# Recognizing a paired-phenylalanine site on the USG-1 protein homolog

A phenylalanine on a loop, with a second phenylalanine beside it, marks this site on the USG-1 protein homolog (usg) of *Azotobacter vinelandii*. Around the pair lie further loops and a helix that mixes small nonpolar side chains with charged ones. The binder is a helical minibinder of 97 residues.

Target sequence: MSPAIDIAIVGATGTVGAAIVEILEERDFPVGQLHLLASPASAGKSVSFKGRNLRVKSIEAFDFAQVRLVFFAAGQAVTRQYASQARAAGCMLVDLSGALPLQQAPRVVAEVNPQVLEKLEAPCQVTSPASQVVALALALAPLRPLVRWRHLGVTACLPVSSLGREGVAELARQTTELLNGRPPKPRFFDRQIAFNLLGRVGDSDTAGHTGLERRLVEESRQVLDAPELKISVTCLMAPVFFGDSLSLAVQASQAIDPSAVRAALERAPGLELIEPDDCPTVIGDAVGQDVAYVGRVRTGVDDACELDLWIASDNVRKGSALNAVQLAELLIKQGR

Starting binder: SEDELMNLFYRFLRIWFIAFRLMRQGDKEGAIKKLEEAKKIFEEIKRLDPSNPEIKELVKKIDELIEEVKRGDPNALEKVEELLTELQFIWGELMES

Folding the sequences together gives this model.
Amino acid sequence: MSPAIDIAIVGATGTVGAAIVEILEERDFPVGQLHLLASPASAGKSVSFKGRNLRVKSIEAFDFAQVRLVFFAAGQAVTRQYASQARAAGCMLVDLSGALPLQQAPRVVAEVNPQVLEKLEAPCQVTSPASQVVALALALAPLRPLVRWRHLGVTACLPVSSLGREGVAELARQTTELLNGRPPKPRFFDRQIAFNLLGRVGDSDTAGHTGLERRLVEESRQVLDAPELKISVTCLMAPVFFGDSLSLAVQASQAIDPSAVRAALERAPGLELIEPDDCPTVIGDAVGQDVAYVGRVRTGVDDACELDLWIASDNVRKGSALNAVQLAELLIKQGR
Amino acid sequence: SEDELMNLFYRFLRIWFIAFRLMRQGDKEGAIKKLEEAKKIFEEIKRLDPSNPEIKELVKKIDELIEEVKRGDPNALEKVEELLTELQFIWGELMES
């Protein structure tokens, strides 16, 4: 039995932080004391864990010397503000925000590059990458021996839950407004999201890329150990509550054998290959599951060197909270 | 509070979609577990607005659905679908206020 470990969850009342609490209980993670941290506005709330009610504390007064492991499940600003404190107290950090530099806190997907954890100097800092990177890496890593990659094209259809519960609430409200014959009044988004697609998530830089698009490029290269891979990314907001949907186009240097690809995907950890005549969906397959779903595996219309596929994955569970807990499990298994 | 209602709505909606899929897949035990979780959320919502007759009726309908799933009633999936529409409209009205 692994010795119990004292844990803090920063952002414990947010969507991902709450999922981490649930998964720690579900997996019987060896939790000693569990400290739930949030903003002062959220402090005092009660959260159930293993039949006990835990009170949410303000992060502002918290002494990180009390814990050995910290999950940063809030925004990037919060990680930037508190990560140095936690590290100075000797804590292992699992960041989900992506605020820490790639070299300081490498991006790890538990089924893809777990060996990276073995090389970290104590106290360990690791990042669970963007949920879309978790999904694409699960599908693409098994293909590394089969395909010499030249280019990766990604279209990522993000659910409103990627922006937290406020995004979910606004999609629901706008949908109801429209179905009741009323003009939608955007409050959280700057325009209508119900029955629409928003072809940009976040602000663009001067070269026209969003921060999230650049993050997906950088994190995918690191997780796939492919620093020279050329990657083009478009992230769009879809009127979908939960689940990432990704279209992937891989350009290889040589003809791709679809049978070999399918065989590799069948064996891939963390991944479920859908039947050839079907397509995975976030609602029908992925939400609530511990695996990503891949389908529509085929070569290009006019190019045997192109491979196209579709992924559905739970952005909150497998893409975020579950991967983060799996990283923590690997760290404690190593005696760290 | 509005923040508390948003959190309850988020949790409910996620659980409901999971329950619906589990019922479609024939996983009765999983579906019952998720429906029990959904019921607890509606009891929290009822506490926040105890005089709302629509919320009280929905709690009762969720109870009835759970019993139908336990019995293996062949119409249980159809009833989940019918409740989804009703829940969406009730929630939309709550969020409009």

All structures and binding effects here are computed rather than measured, and may be mistaken.

At the start, binder helix 1 supplies most of the interface. Its Y10, L13, R14 and F17 gather around target F242, and L13 and F17 also meet target F241. Each candidate is made from, and compared with, the best design so far, called the template.

## 1. N7Q

N7Q is predicted to leave binding essentially unchanged. In helix 1, binder N7 only grazes target R165, while the longer glutamine rests against it. The closer contact brings no evident benefit, and the template keeps N7.

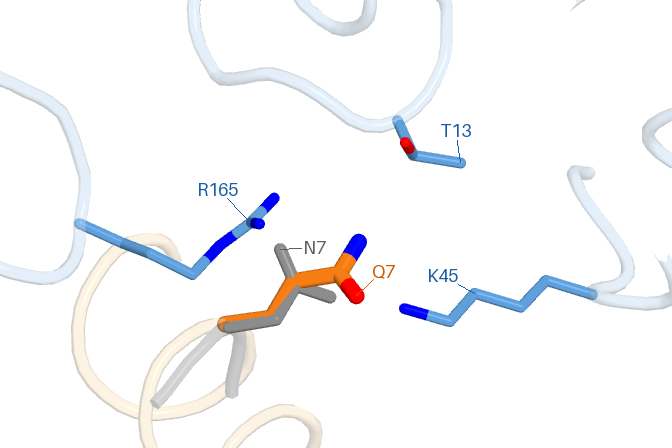
N7Q beside target T13, K45 and R165, with the old side chain in gray, the new one in orange and target residues in blue. Here and below, any dashes link polar atoms that lie close in one sampled model; only those that persist from model to model count as bonds in the text.

## 2. F9M

In this model, F9M appears to leave the binder no better or worse at binding. The ring of binder F9, in helix 1, lies against target V168 and A172, whereas methionine finds no consistent partner. Contacts gained elsewhere, including binder Q88 against target F241, may offset the loss. F9 stays.

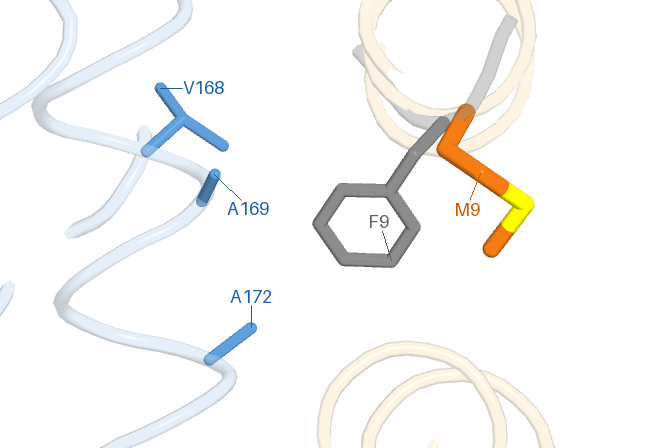
F9M with target V168, A169 and A172.

## 3. N7M

The candidate carrying N7M outperforms the template in predicted binding. Where asparagine only brushes target R165, methionine lies against both R165 and T15. Since glutamine reaches R165 without benefit, the gain plausibly comes from a flexible, nonpolar chain that also covers target T15. N7M enters the template.

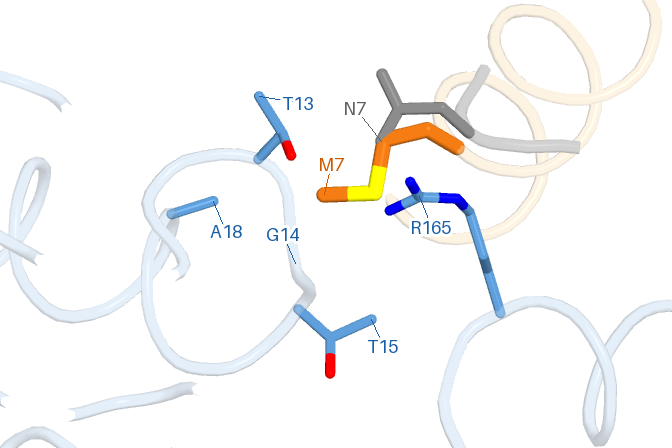
N7M with target T13, G14, T15, A18 and R165.

## 4. E96Y

The E96Y variant shows far poorer predicted binding. Binder E96, near the end of helix 4, forms a salt bridge with target R182 and a backbone hydrogen bond with R187, although it sits near the like charge of target E177. The variant cannot be placed reliably on the target, so its contacts are unknown. Losing a negative charge among arginines is a likely cause, and E96 stays.

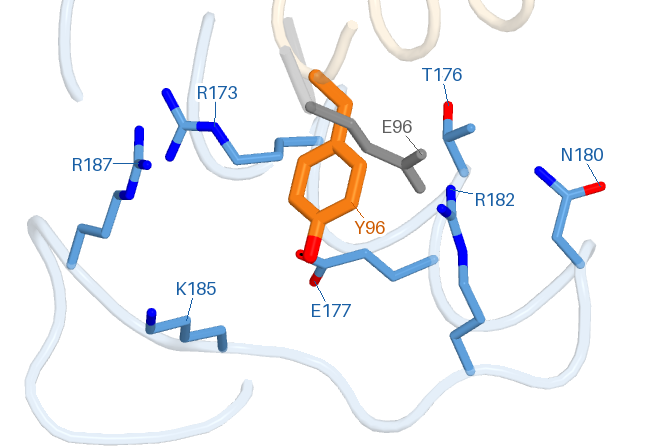
E96Y with target R173, E177, R182 and R187.

## 5. R14K

R14K is predicted to weaken binding severely. Binder R14, in helix 1, leans on target F242 and forms a salt bridge with D314. Lysine keeps the charge, yet yields no dependable model of the complex. This suggests a need for arginine's reach and its flat guanidinium group, which pairs well with a carboxylate. The template keeps R14.

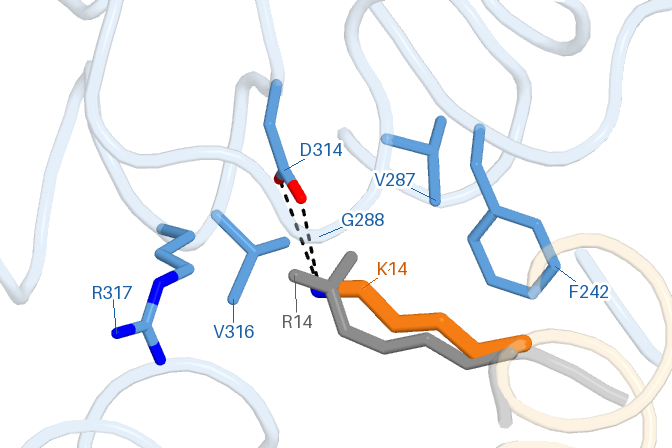
R14K with target F242, D314, V316 and R317.

## 6. R14M, W91L and G92L

In this model, R14M, W91L and G92L together appear to leave the binder far worse at binding. Methionine cannot reproduce the salt bridge from binder R14 to target D314. In helix 4, W91 and G92 have only glancing contacts to lose, around target A172. The new arrangement is uncertain. Given R14K, the missing arginine is the leading suspect, but the effects cannot be separated. None of these edits is kept.

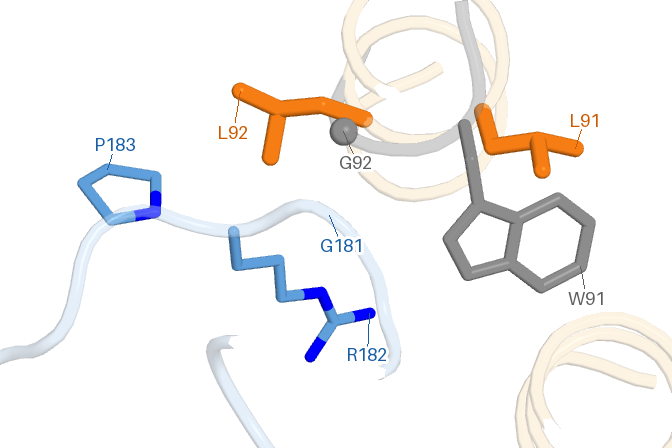
G92L and W91L near target G181, R182 and P183, with the old binder laid onto the new pose.

## 7. L13K

The candidate carrying L13K falls far below the template in predicted binding. Binder L13, in helix 1, nestles against target F241 and F242. With lysine, no trustworthy placement emerges, probably because burying a charge against these rings costs it its surrounding water. L13 stays.

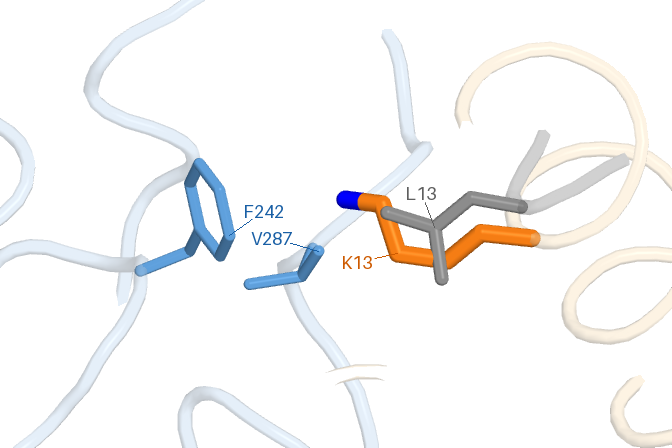
L13K near target F242 and V287, with the old binder superimposed on the new pose.

## 8. F89E, W91F and G92Y

The variant with F89E, W91F and G92Y shows better predicted binding. All three edits lie in helix 4. Binder position 89 trades nonpolar contact with target L179 for a hydrogen bond to N180. Binder F91 settles against target A169, where tryptophan only skimmed A172. Binder Y92 extends across target R173, T176 and E177, a surface glycine hardly reaches, and hydrogen-bonds to R182. Meanwhile, the salt bridge from binder E96 moves from target R182 to R187.

Helix 4 thus seems to fit the target more fully, though the credit belongs to the set. All three edits enter the template.

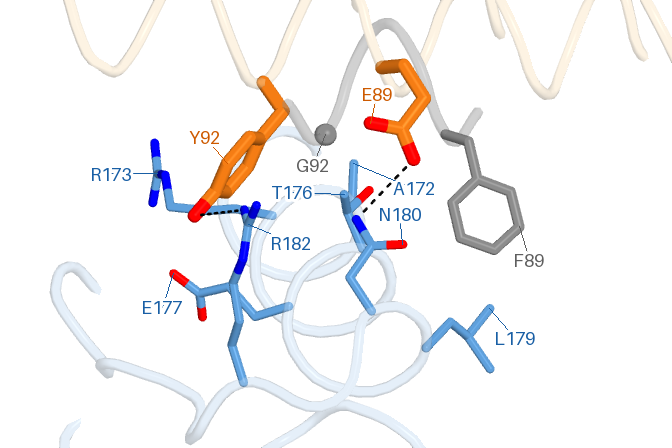
G92Y and F89E with target R173, T176, E177, L179, N180 and R182.

## 9. E89F and F91E

E89F and F91E together are predicted to weaken binding greatly. They remove the binder's hydrogen-bonding partner for target N180 and the ring that covers target A169, and the bound geometry becomes uncertain. Earlier templates tolerate F89, so suspicion falls on E91, which would bring a charge to a nonpolar patch. The template is unchanged.

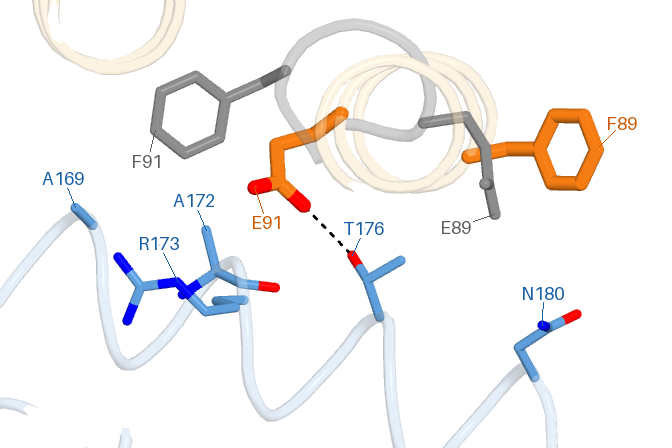
F91E and E89F with target A169, A172, R173, T176 and N180.

## 10. I18F, E89F and Y92G

In this model, I18F, E89F and Y92G appear to make the binder much worse at binding. The helix 4 reversions remove the side chains that hydrogen-bond to target N180 and R182. In helix 1, binder I18 fits against target V287 and G288, where a rigid ring may be too bulky. Without a reliable structure or a lone I18F variant, that remains conjecture. None of the edits is carried forward.

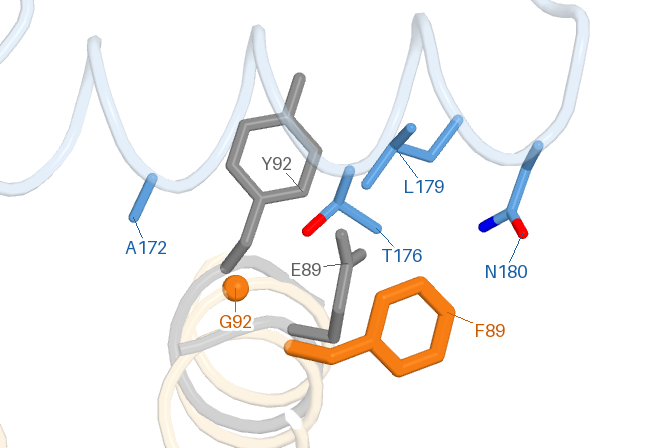
Y92G and E89F near target A172, T176, L179 and N180, with the old binder laid onto the new pose.

## 11. I18K

The candidate carrying I18K is predicted to underperform the template by a wide margin. Isoleucine offers target V287 and G288 a compact hydrocarbon surface. Lysine gives no convincing bound arrangement, and its long, charged chain presumably suits that stretch of loop poorly. I18 stays.

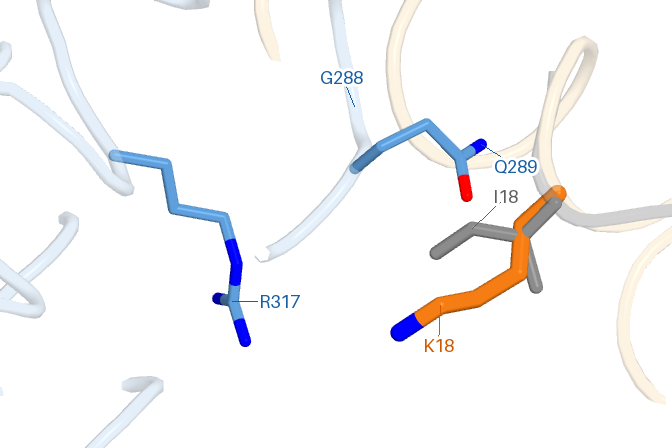
I18K near target G288, Q289 and R317, with the old binder overlaid on the new pose.

## 12. Q88F

The Q88F variant shows better computed binding. In helix 4, binder Q88 makes only faint contact with target A172 and T176. Phenylalanine spans target A172 and F241, and binder F91 now meets A172 as well. The ring probably joins the nonpolar contacts of helices 1 and 4 into a continuous patch. Q88F enters the template.

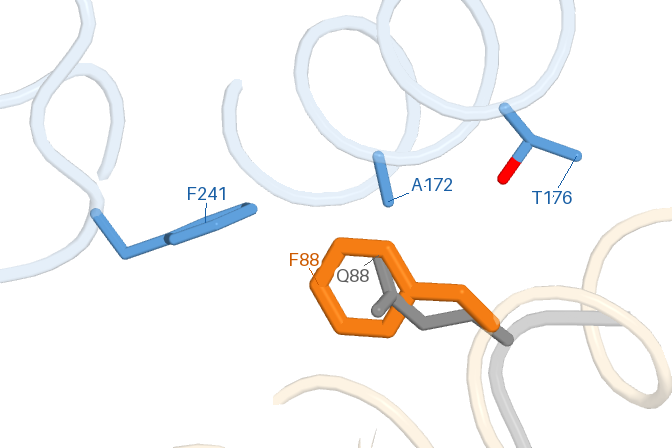
Q88F with target A172, T176 and F241.

## 13. Y92N

Y92N is predicted to weaken binding. Asparagine keeps contact with target R173 and T176 and gains a hydrogen bond to T176, but it no longer reaches E177 or R182. The hydrogen bond from binder E89 to target N180 also disappears. A nearby polar partner apparently cannot make up for tyrosine's length and broad face. The template keeps Y92.

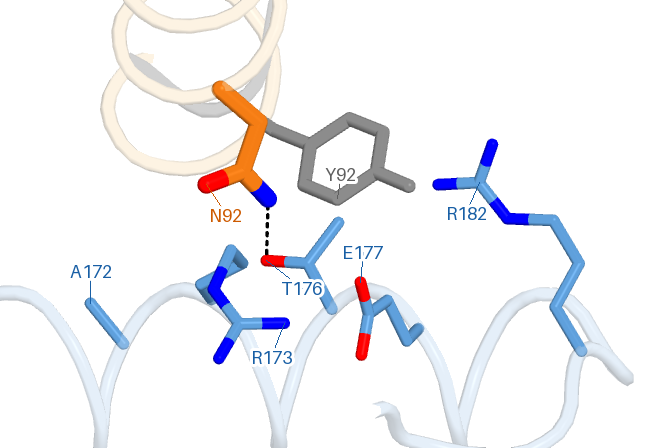
Y92N with target A172, R173, T176, E177 and R182.

## 14. I18L

In this model, I18L appears to leave the binder slightly worse at binding. Leucine still rests on target V287 but loses G288, and the contacts of nearby binder R21 rearrange along the same loop. The two side chains match in size and are both nonpolar, so the small penalty may reflect where they branch. I18 stays.

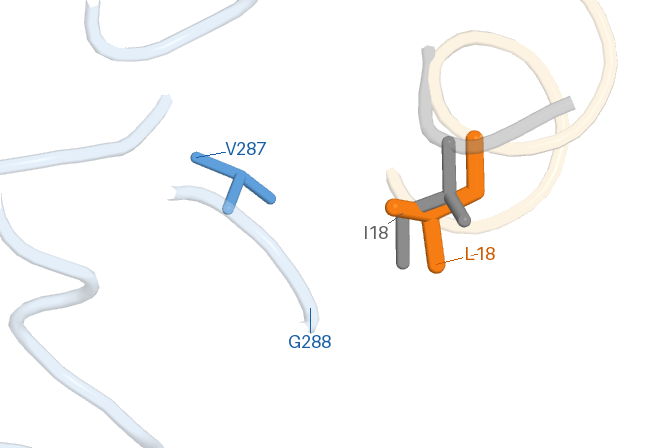
I18L with target V287 and G288.

## What the target favors

The best design is candidate 12, which carries N7M, Q88F, F89E, W91F and G92Y. Its predicted binding is far better than that of the starting binder, and its interface is modelled with confidence.

Final binder: SEDELMMLFYRFLRIWFIAFRLMRQGDKEGAIKKLEEAKKIFEEIKRLDPSNPEIKELVKKIDELIEEVKRGDPNALEKVEELLTELFEIFYELMES

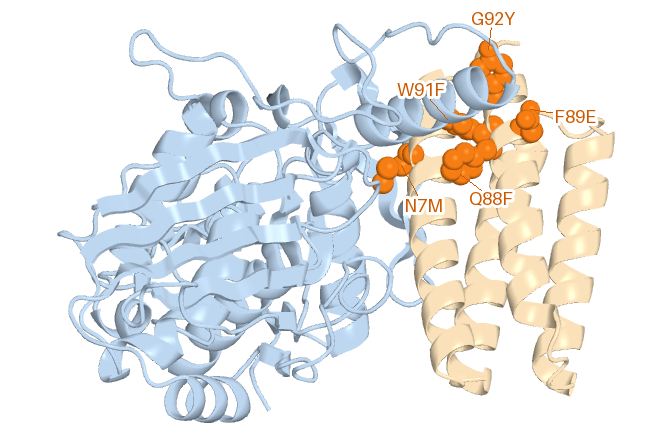
The whole final complex, with the target in pale blue, the binder in pale orange and the side chains that differ from the start as orange spheres.

On binder helix 1, the predictions favor nonpolar L13 against target F241 and F242, and arginine at position 14 to pair with target D314. Binder Y10 and F17 also border the rings, though no candidate varies them. Methionine is preferred at position 7, beside target T15 and R165, and isoleucine at 18, against target V287 and G288, with leucine a little behind. Position 9 accepts phenylalanine or methionine.

On binder helix 4, they favor phenylalanine at 88 to span target A172 and F241, tyrosine at 92 to reach target R182, and glutamate at 96 near the target's arginines. Binder E89 and F91 are supported only as parts of a combination.

The predictions argue against lysine at binder positions 13 and 18, a short polar residue at 92, tyrosine in place of the acid at 96, and probably an acid at 91. At position 14, they disfavor giving up arginine even for another positive charge.